Designing a minibinder against the ribosomal silencing factor RsfS

The surface this binder covers on RsfS, a protein from Piscirickettsiaceae, is a stretch of beta sheet bordered by loops and a helical segment. It mixes aliphatic and aromatic side chains with a few charged ones. The binder, a helical protein of 92 residues, meets it mainly with its first and fourth helices.

Target sequence: MELNAAIELVTKTLDDGKARDIQVIDVTGLASFTDCMVVATGTSTTHVKALGGMVEQAFKDANDPCLGAESGPQPEWMLVDHGNIVIHVMTEQARAYYSLEKLWQVKDDAPKATVDSSNV

Starting design: SNPYLQLFEFVSGFARFARENGIKRISEKDVERGLAKAIEQPPFSDRALGVIKRALERVLEQAKKEQGEEPKLSFIELAAAFMADASKELNN

A model of the two together, with the target as the first chain:
């Protein structure tokens, strides 16, 4: 599946599933394994698992199944790997604990194009 | 570069490494191999790489205190402990 089509499928699936704070982060040239990260928030561990499962199923229904996923039975954090796009779904508590807001704060370290396009 | 973004990039690359190699319970040697694989390209910044290495060392030391000299972690256990430690260092 072409990357932009995958982003649209993932974001629509997460939005339909009532995920909160869906963020799409272009990491092309910043990581060796993927081009895009999508981060979203579920309201509970049950909701996190449901959202990750919906993303997996959406790709399966499109005949382009995910490479794999990482979760537990009641995950605070679920990771779905589709190759050129990786999806992270977390509870609000996990987001706060890992300081996730730093990925997109507007300050000097904001994840907008100016920071993400910088070299080391 | 955004060092918090690089932490998530590292975690995502490590997940793929573990899955591709059939690793369910991550050993200290698996951490060393996964670190080497995850940082092949594009290069992490010196700051992010330093934070990543130190956080992994501290996570492994804590696991040894809890489990003994040959600790084993699931990916999620490793990732959560790593993110907590690394983000705390960056927040300082």
């Amino acid at each position: 599946m072409e990357l932009n089509a995958a982003i649209e499928l993932v974001t629509k699936t997460l939005d339909d599933g009532k995920a909160r704070d869906i963020q799409v982060i272009d990491v092309t040239g910043l990581a060796s394994f993927t081009d895009c990260m999508v981060v979203a928030t579920g309201t509970s561990t049950t909701h996190v698992k449901a959202l990750g499962g919906m993303v997996e199923q959406a790709f399966k229904d499109a005949n382009d199944p995910c490479l794999g996923a990482e979760s537990g039975p009641q995950p605070e954090w679920m990771l779905v790997d589709h190759g050129n796009i990786v999806i992270h779904v977390m509870t609000e508590q996990a987001r706060a604990y890992y300081s996730l807001e730093k990925l997109w704060q507007v300050k000097d370290d904001a994840p907008k194009a100016t920071v993400d396009s910088s070299n080391v | 570069s955004n060092p918090y973004l690089q932490l998530f990039e590292f975690v995502s690359g490590f997940a793929r490494f573990a899955r591709e190699n059939g690793i369910k319970r991550i050993s200290e040697k698996d951490v060393e191999r996964g670190l080497a694989k995850a940082i092949e390209q594009p290069p992490f910044s010196d700051r992010a790489l330093g934070v990543i290495k130190r956080a992994l060392e501290r996570v492994l030391e804590q696991a040894k205190k809890e489990q003994g000299e040959e600790p084993k972690l699931s990916f999620i256990e490793l990732a959560a402990a790593f993110m907590a430690d690394a983000s705390k260092e960056l927040n300082n």

Every structure and outcome here reflects how a prediction model sees the interface, and none comes from a laboratory measurement. Each variant is made from the best design so far and compared with it, and only beneficial changes are carried forward. Mutations always refer to the binder.

1. G13M, in helix 1, is predicted to be neutral. The glycine only grazes target F33, while methionine reaches far enough to rest against the ring. Methionine is generally a good partner for aromatic side chains, but the added contact brings no clear advantage, and the glycine stays.

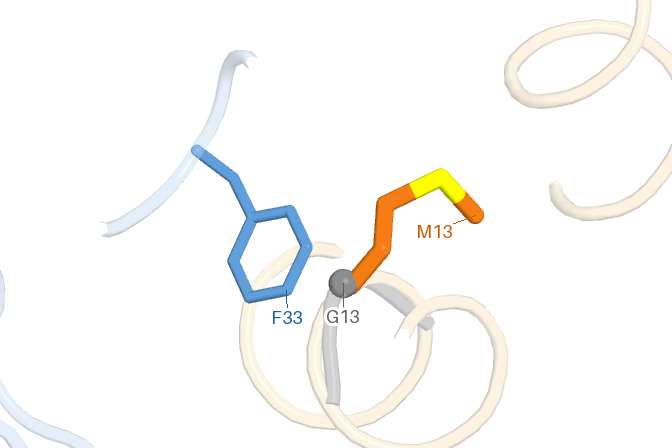
G13M beside target F33, with the old residue in gray, the new one in orange and the target in blue. These views use one predicted model apiece and draw its polar contacts as dashes; the description keeps to bonds found in a majority of the models.

2. E9K, also in helix 1, is predicted to be strongly deleterious. The glutamate lies against target L30, A31 and F33, a largely nonpolar loop. With lysine, the binder can no longer be placed reliably, so there are no new contacts to interpret. A long, positively charged side chain may suit this patch poorly.

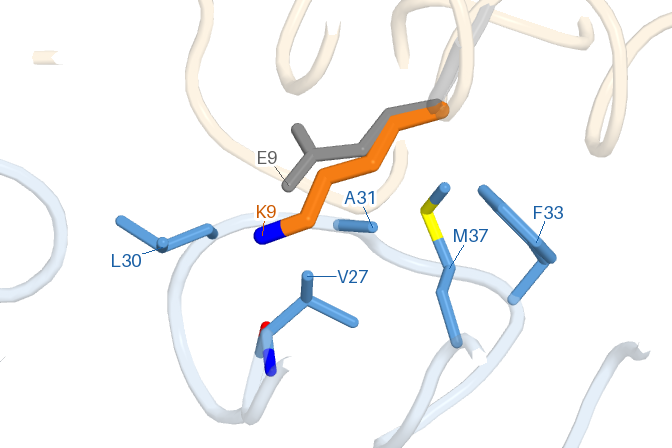
E9K laid onto the earlier design's pose, near target V27, L30, A31, F33 and M37.

3. For Q41T, in helix 2, the prediction is neutral. Glutamine leans on S32 in a target loop, and the shorter threonine hardly reaches it. That side-chain contact seems to contribute little, and the starting design remains the best so far.

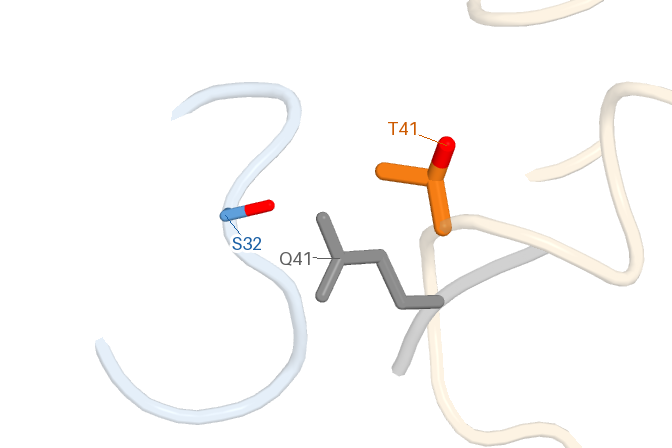
Q41T next to target S32, with the old binder laid onto the new pose.

4. F8D+R19L changes two helix 1 residues and is predicted to be strongly deleterious. Binder F8 sits among target M37, W77, H88, M90, L100 and L103, while R19 forms a salt bridge with target D81 and a hydrogen bond to the backbone of L67. The variant yields no trustworthy arrangement of the complex. Burying a charge in a greasy pocket and removing a salt bridge could each be costly, but their effects cannot be separated here.

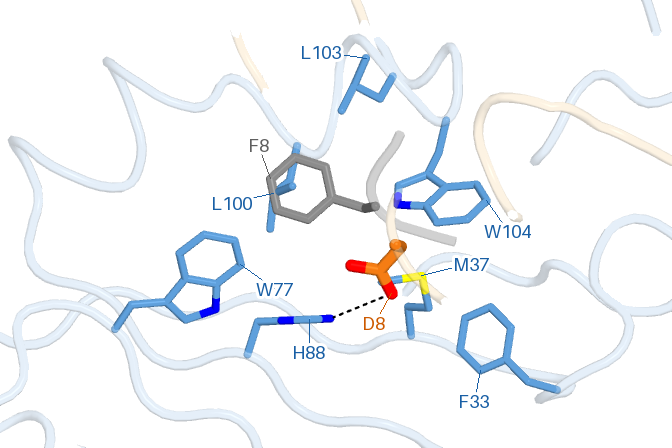
F8D among target residues including M37, W77, H88, L100 and L103.

5. P42I, in the loop after helix 2, is predicted to be beneficial. Proline only skims target L30, A31 and S32, whereas isoleucine settles against F33, which binder Q41 now touches too. Farther away, binder R19 gains a salt bridge with target E70 and loses its packing against L67. Better nonpolar cover for the F33 ring plausibly explains the gain, and this variant becomes the best design so far.

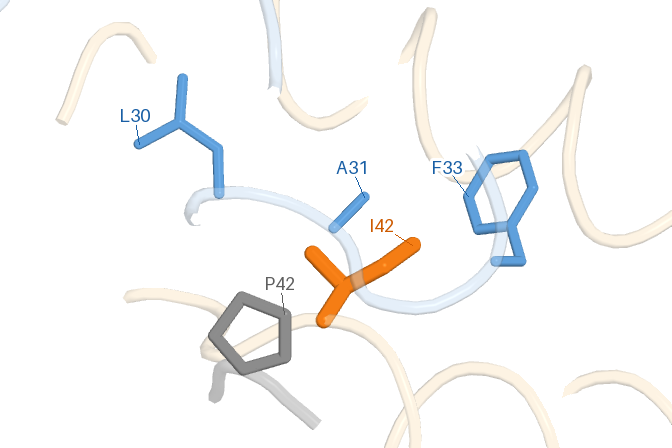
P42I near target L30, A31 and F33, with the old binder laid onto the new pose.

6. A strongly deleterious effect is predicted for R16N, in helix 1. Arginine pairs with target D81, lies against F33 and G83, and hydrogen-bonds to the backbone of both. Asparagine keeps no lasting contact with the target, and the hydrogen bond from binder S12 to target H88 is among the other losses. The short, uncharged amide probably cannot span the gap that arginine does.

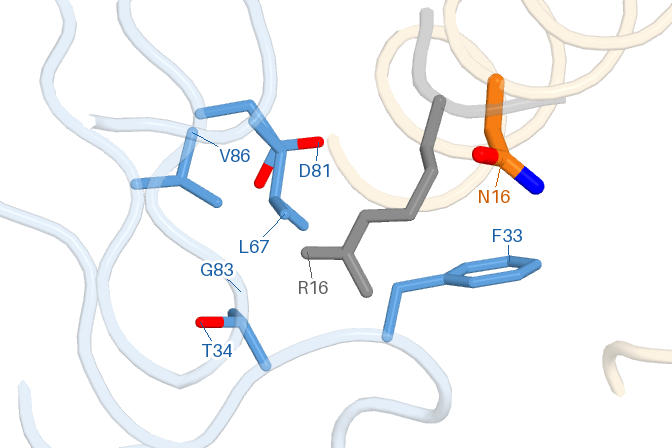
R16N with target F33, L67, D81 and G83 among the surrounding residues.

7. N2S, in the loop at the binder's N terminus, is predicted to be deleterious. Asparagine rests against target L103, while serine merely brushes K102. The smaller side chain may leave this end of the binder less well seated on the target's helical segment, and N2 is retained.

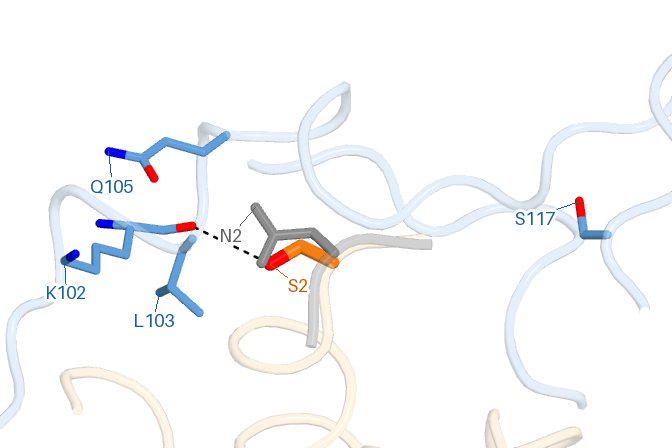
N2S near target K102, L103 and Q105.

8. E9L, in helix 1, is predicted to be strongly beneficial. In the best design so far, the glutamate contacts only target A31, but leucine reaches V27, L30 and A31. Contacts also appear between binder Y4 and target V106, binder R16 and target L67, and binder I42 and target A31. A hydrophobic side chain likely fits this nonpolar patch without the cost of stripping water from a charge. E9L is carried forward with P42I.

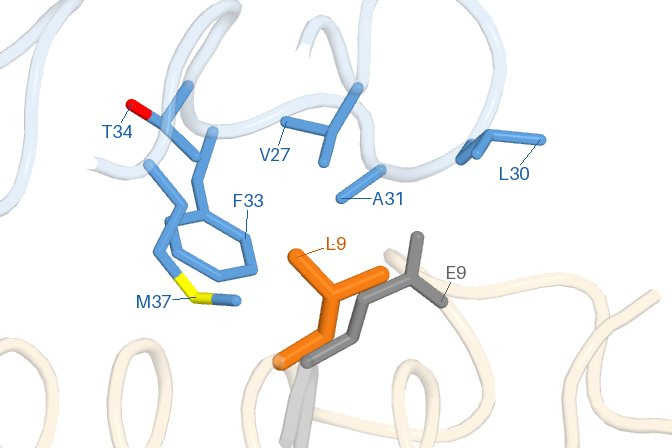
E9L among target V27, L30, A31, F33 and M37.

9. With R16K, the prediction is strongly deleterious. Lysine preserves the salt bridge with target D81 and the contact with F33, but loses the hydrogen bonds to the F33 and G83 backbone, along with the packing against L67 and G83. Positive charge alone appears insufficient. Arginine's flat guanidinium group can donate hydrogen bonds across a broad edge, which may be why neither lysine nor asparagine replaces it.

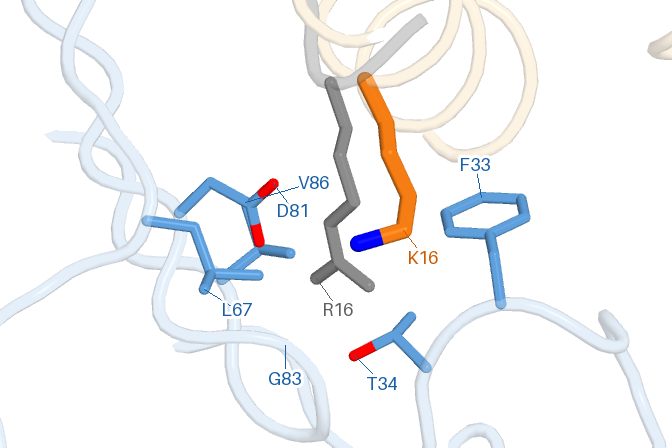
R16K beside target F33, L67, D81 and G83.

10. Y4T, near the start of helix 1, is predicted to be neutral. Tyrosine touches target S99, K102 and V106, while threonine touches K102 and L103. Binder N91 also gains a hydrogen bond to target K102, and binder F8 a contact with target H88. This looks like an even exchange, and the tyrosine stays.

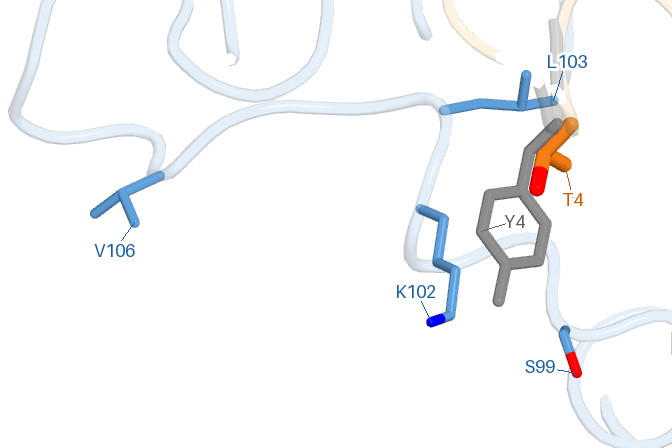
Y4T alongside target S99, K102, L103 and V106.

11. Together, Y4H+I76F are predicted to be neutral. Histidine keeps only the contact with target K102. In helix 4, phenylalanine retains isoleucine's contacts with target E70 and S71 and adds W77 and M78. Elsewhere, binder R16 parts from target L67, and binder S87 from target Y98. Gains and losses may cancel, or neither mutation may matter much, and neither is kept.

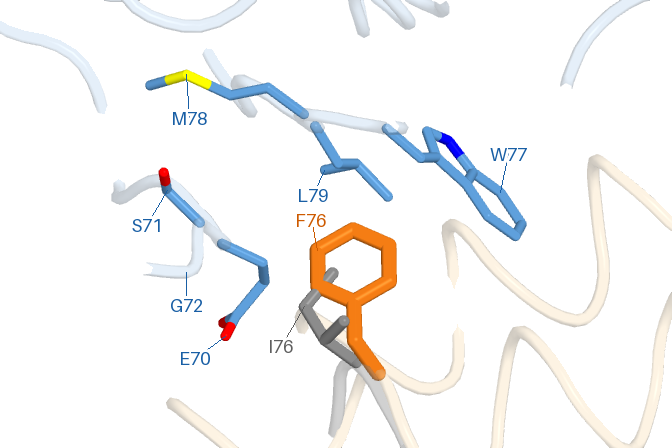
I76F near target E70, S71, W77 and M78.

12. R47N+F75R is predicted to be neutral. Binder R47, in helix 3, is at the fringe of target D109, and asparagine there has no consistent partner. In helix 4, F75 lies against target E70 and L79, and arginine gives up L79 while forming a salt bridge with E70. The new charge pair may simply offset the lost nonpolar contact, and the best design so far is unchanged.

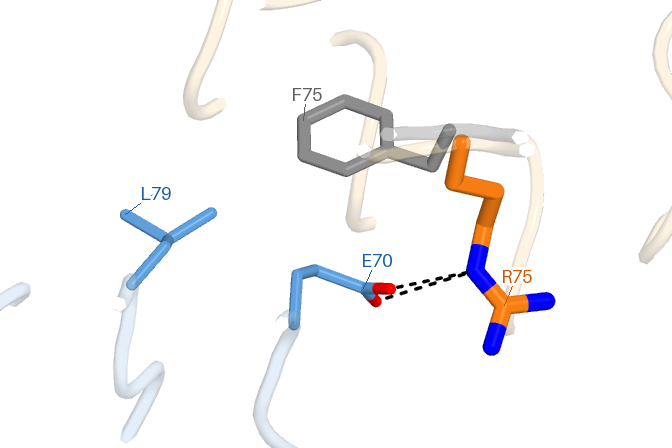
F75R with target E70 and L79.

13. For A84L, in helix 4, the predicted effect is neutral. Alanine and leucine both touch target Y97, so the larger side chain finds no new partner. Binder S87 gains a hydrogen bond to the backbone of that tyrosine, and binder F8 reaches target H88, but these additions do not move the variant ahead.

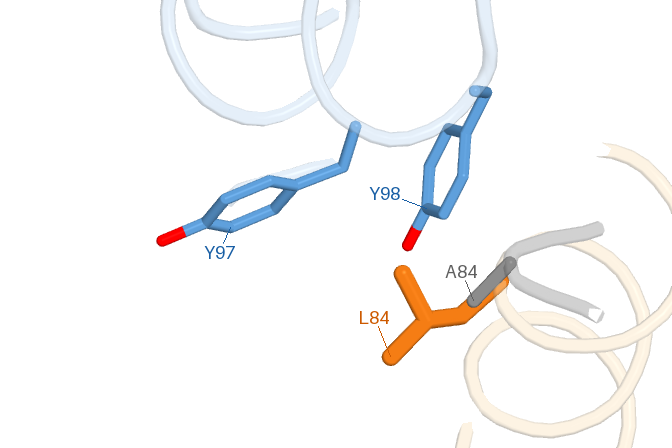
A84L beside target Y97 and Y98.

14. A84V is likewise predicted to be neutral. Valine shifts the contact from target Y97 to Y98, and binder S87 again hydrogen-bonds to the Y97 backbone. Position 84 seems to accept aliphatic side chains of several sizes without rewarding extra bulk, so alanine remains.

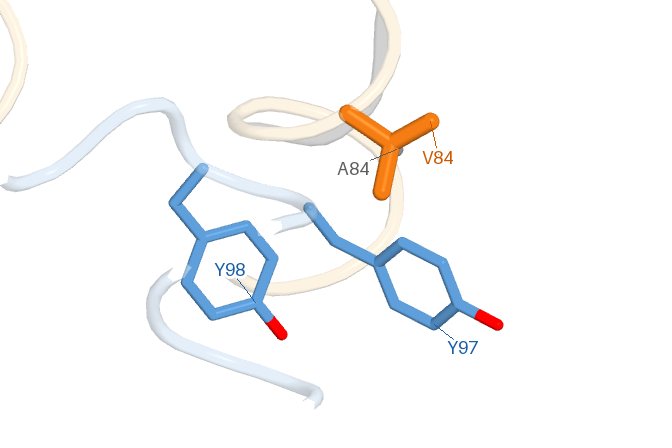
A84V beside target Y97 and Y98.

15. L9Y, back in helix 1, is predicted to be strongly deleterious. Tyrosine still touches target V27 and L30 and trades A31 for M37. Its neighbours shift as well: despite some new contacts, binder L5 loses target V27, binder F8 loses target W77, and binder R16 loses target L67. The rigid ring with its polar hydroxyl may fit poorly where leucine sits, disturbing the helix along its length.

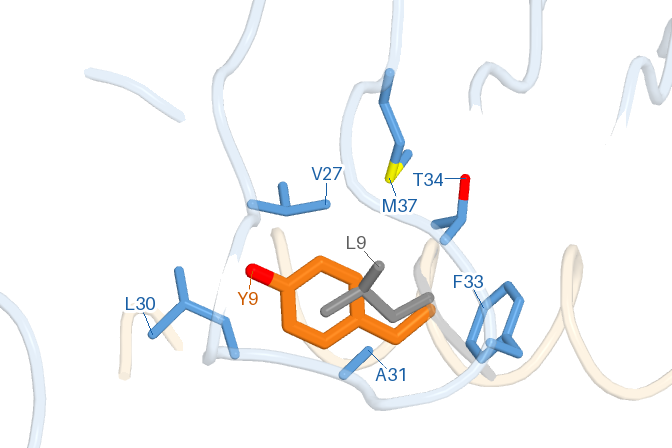
L9Y among target V27, L30, A31, F33 and M37.

16. The pair Y4Q+R19V is predicted to be strongly deleterious. Glutamine keeps target K102, loses S99 and V106, and hydrogen-bonds to the backbone of Y98. Binder R19 lies against target L67 and G68 and forms a salt bridge with E70, all of which valine scarcely reaches. Since position 4 tolerates other changes, losing the arginine is the likelier cause, though no variant tests it alone.

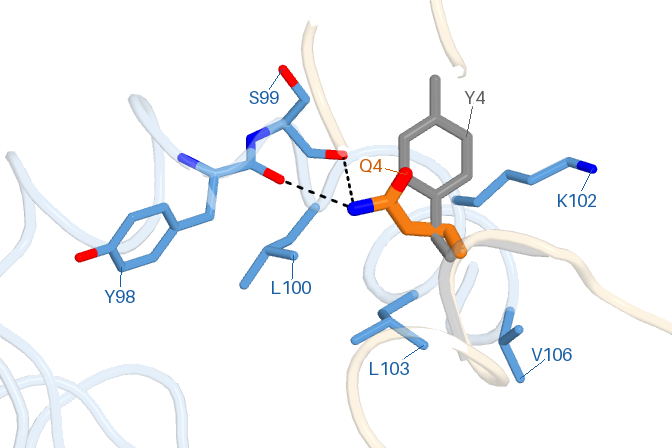
Y4Q near target Y98, S99, K102 and V106.

17. F8M+I76M is predicted to be beneficial. At position 8, methionine keeps the contacts with target M37, W77, L100 and L103, exchanging M90 for H88. At position 76, it keeps target E70 and S71 and adds W77. Binder L9 also reaches target M37. Flexible nonpolar side chains may mould more closely to this surface, but neither mutation can be credited separately. Both are kept.

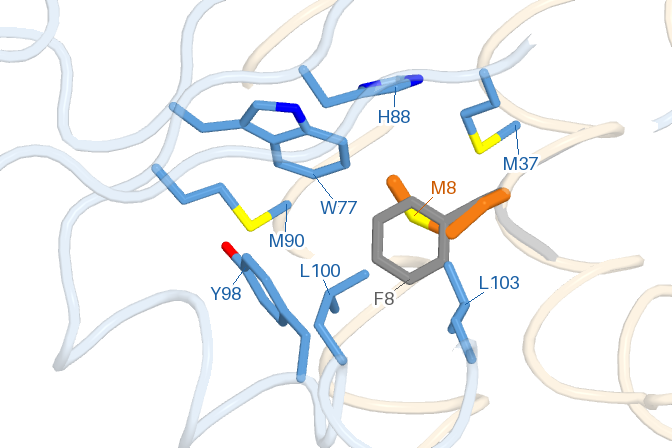
F8M among target M37, W77, H88, M90, L100 and L103.

The best design overall is variant 17, which carries F8M+E9L+P42I+I76M. It ranks far above the starting design, and its interface is predicted with confidence.

Final design: SNPYLQLMLFVSGFARFARENGIKRISEKDVERGLAKAIEQIPFSDRALGVIKRALERVLEQAKKEQGEEPKLSFMELAAAFMADASKELNN

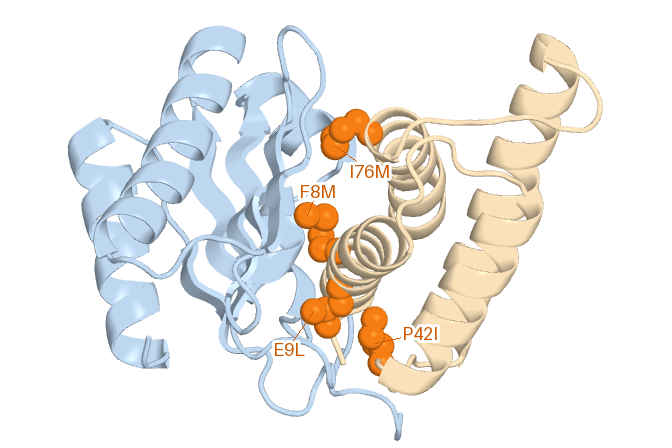
The whole final complex, with the target in pale blue, the binder in pale orange and the side chains that differ from the start as orange spheres.

Against this target, the predictions favor a binder with a nonpolar face along helix 1. Binder L5, M8 and L9 cover the hydrophobic surface formed by target V27, L30, M37, W77, L100 and L103. The clearest preference is at position 9, where leucine does far better than glutamate, lysine or tyrosine. Isoleucine is preferred over proline at position 42, beside target F33, and methionines at positions 8 and 76 are favored as a pair, both touching target W77.

Farther along helix 1, the predictions favor arginine. Binder R16 combines a salt bridge to target D81 with backbone hydrogen bonds that lysine does not reproduce. Binder R19, paired with target E70, is probably worth keeping too, although that evidence comes from double mutations. At position 2, asparagine is preferred over serine.

The changes to avoid are a charge or a bulky ring at position 9, the loss of R16, and probably a charge at position 8 or a short aliphatic residue at position 19. Binder positions 4, 13, 41, 47, 75 and 84 appear more forgiving, and an extra contact there does not by itself improve predicted binding.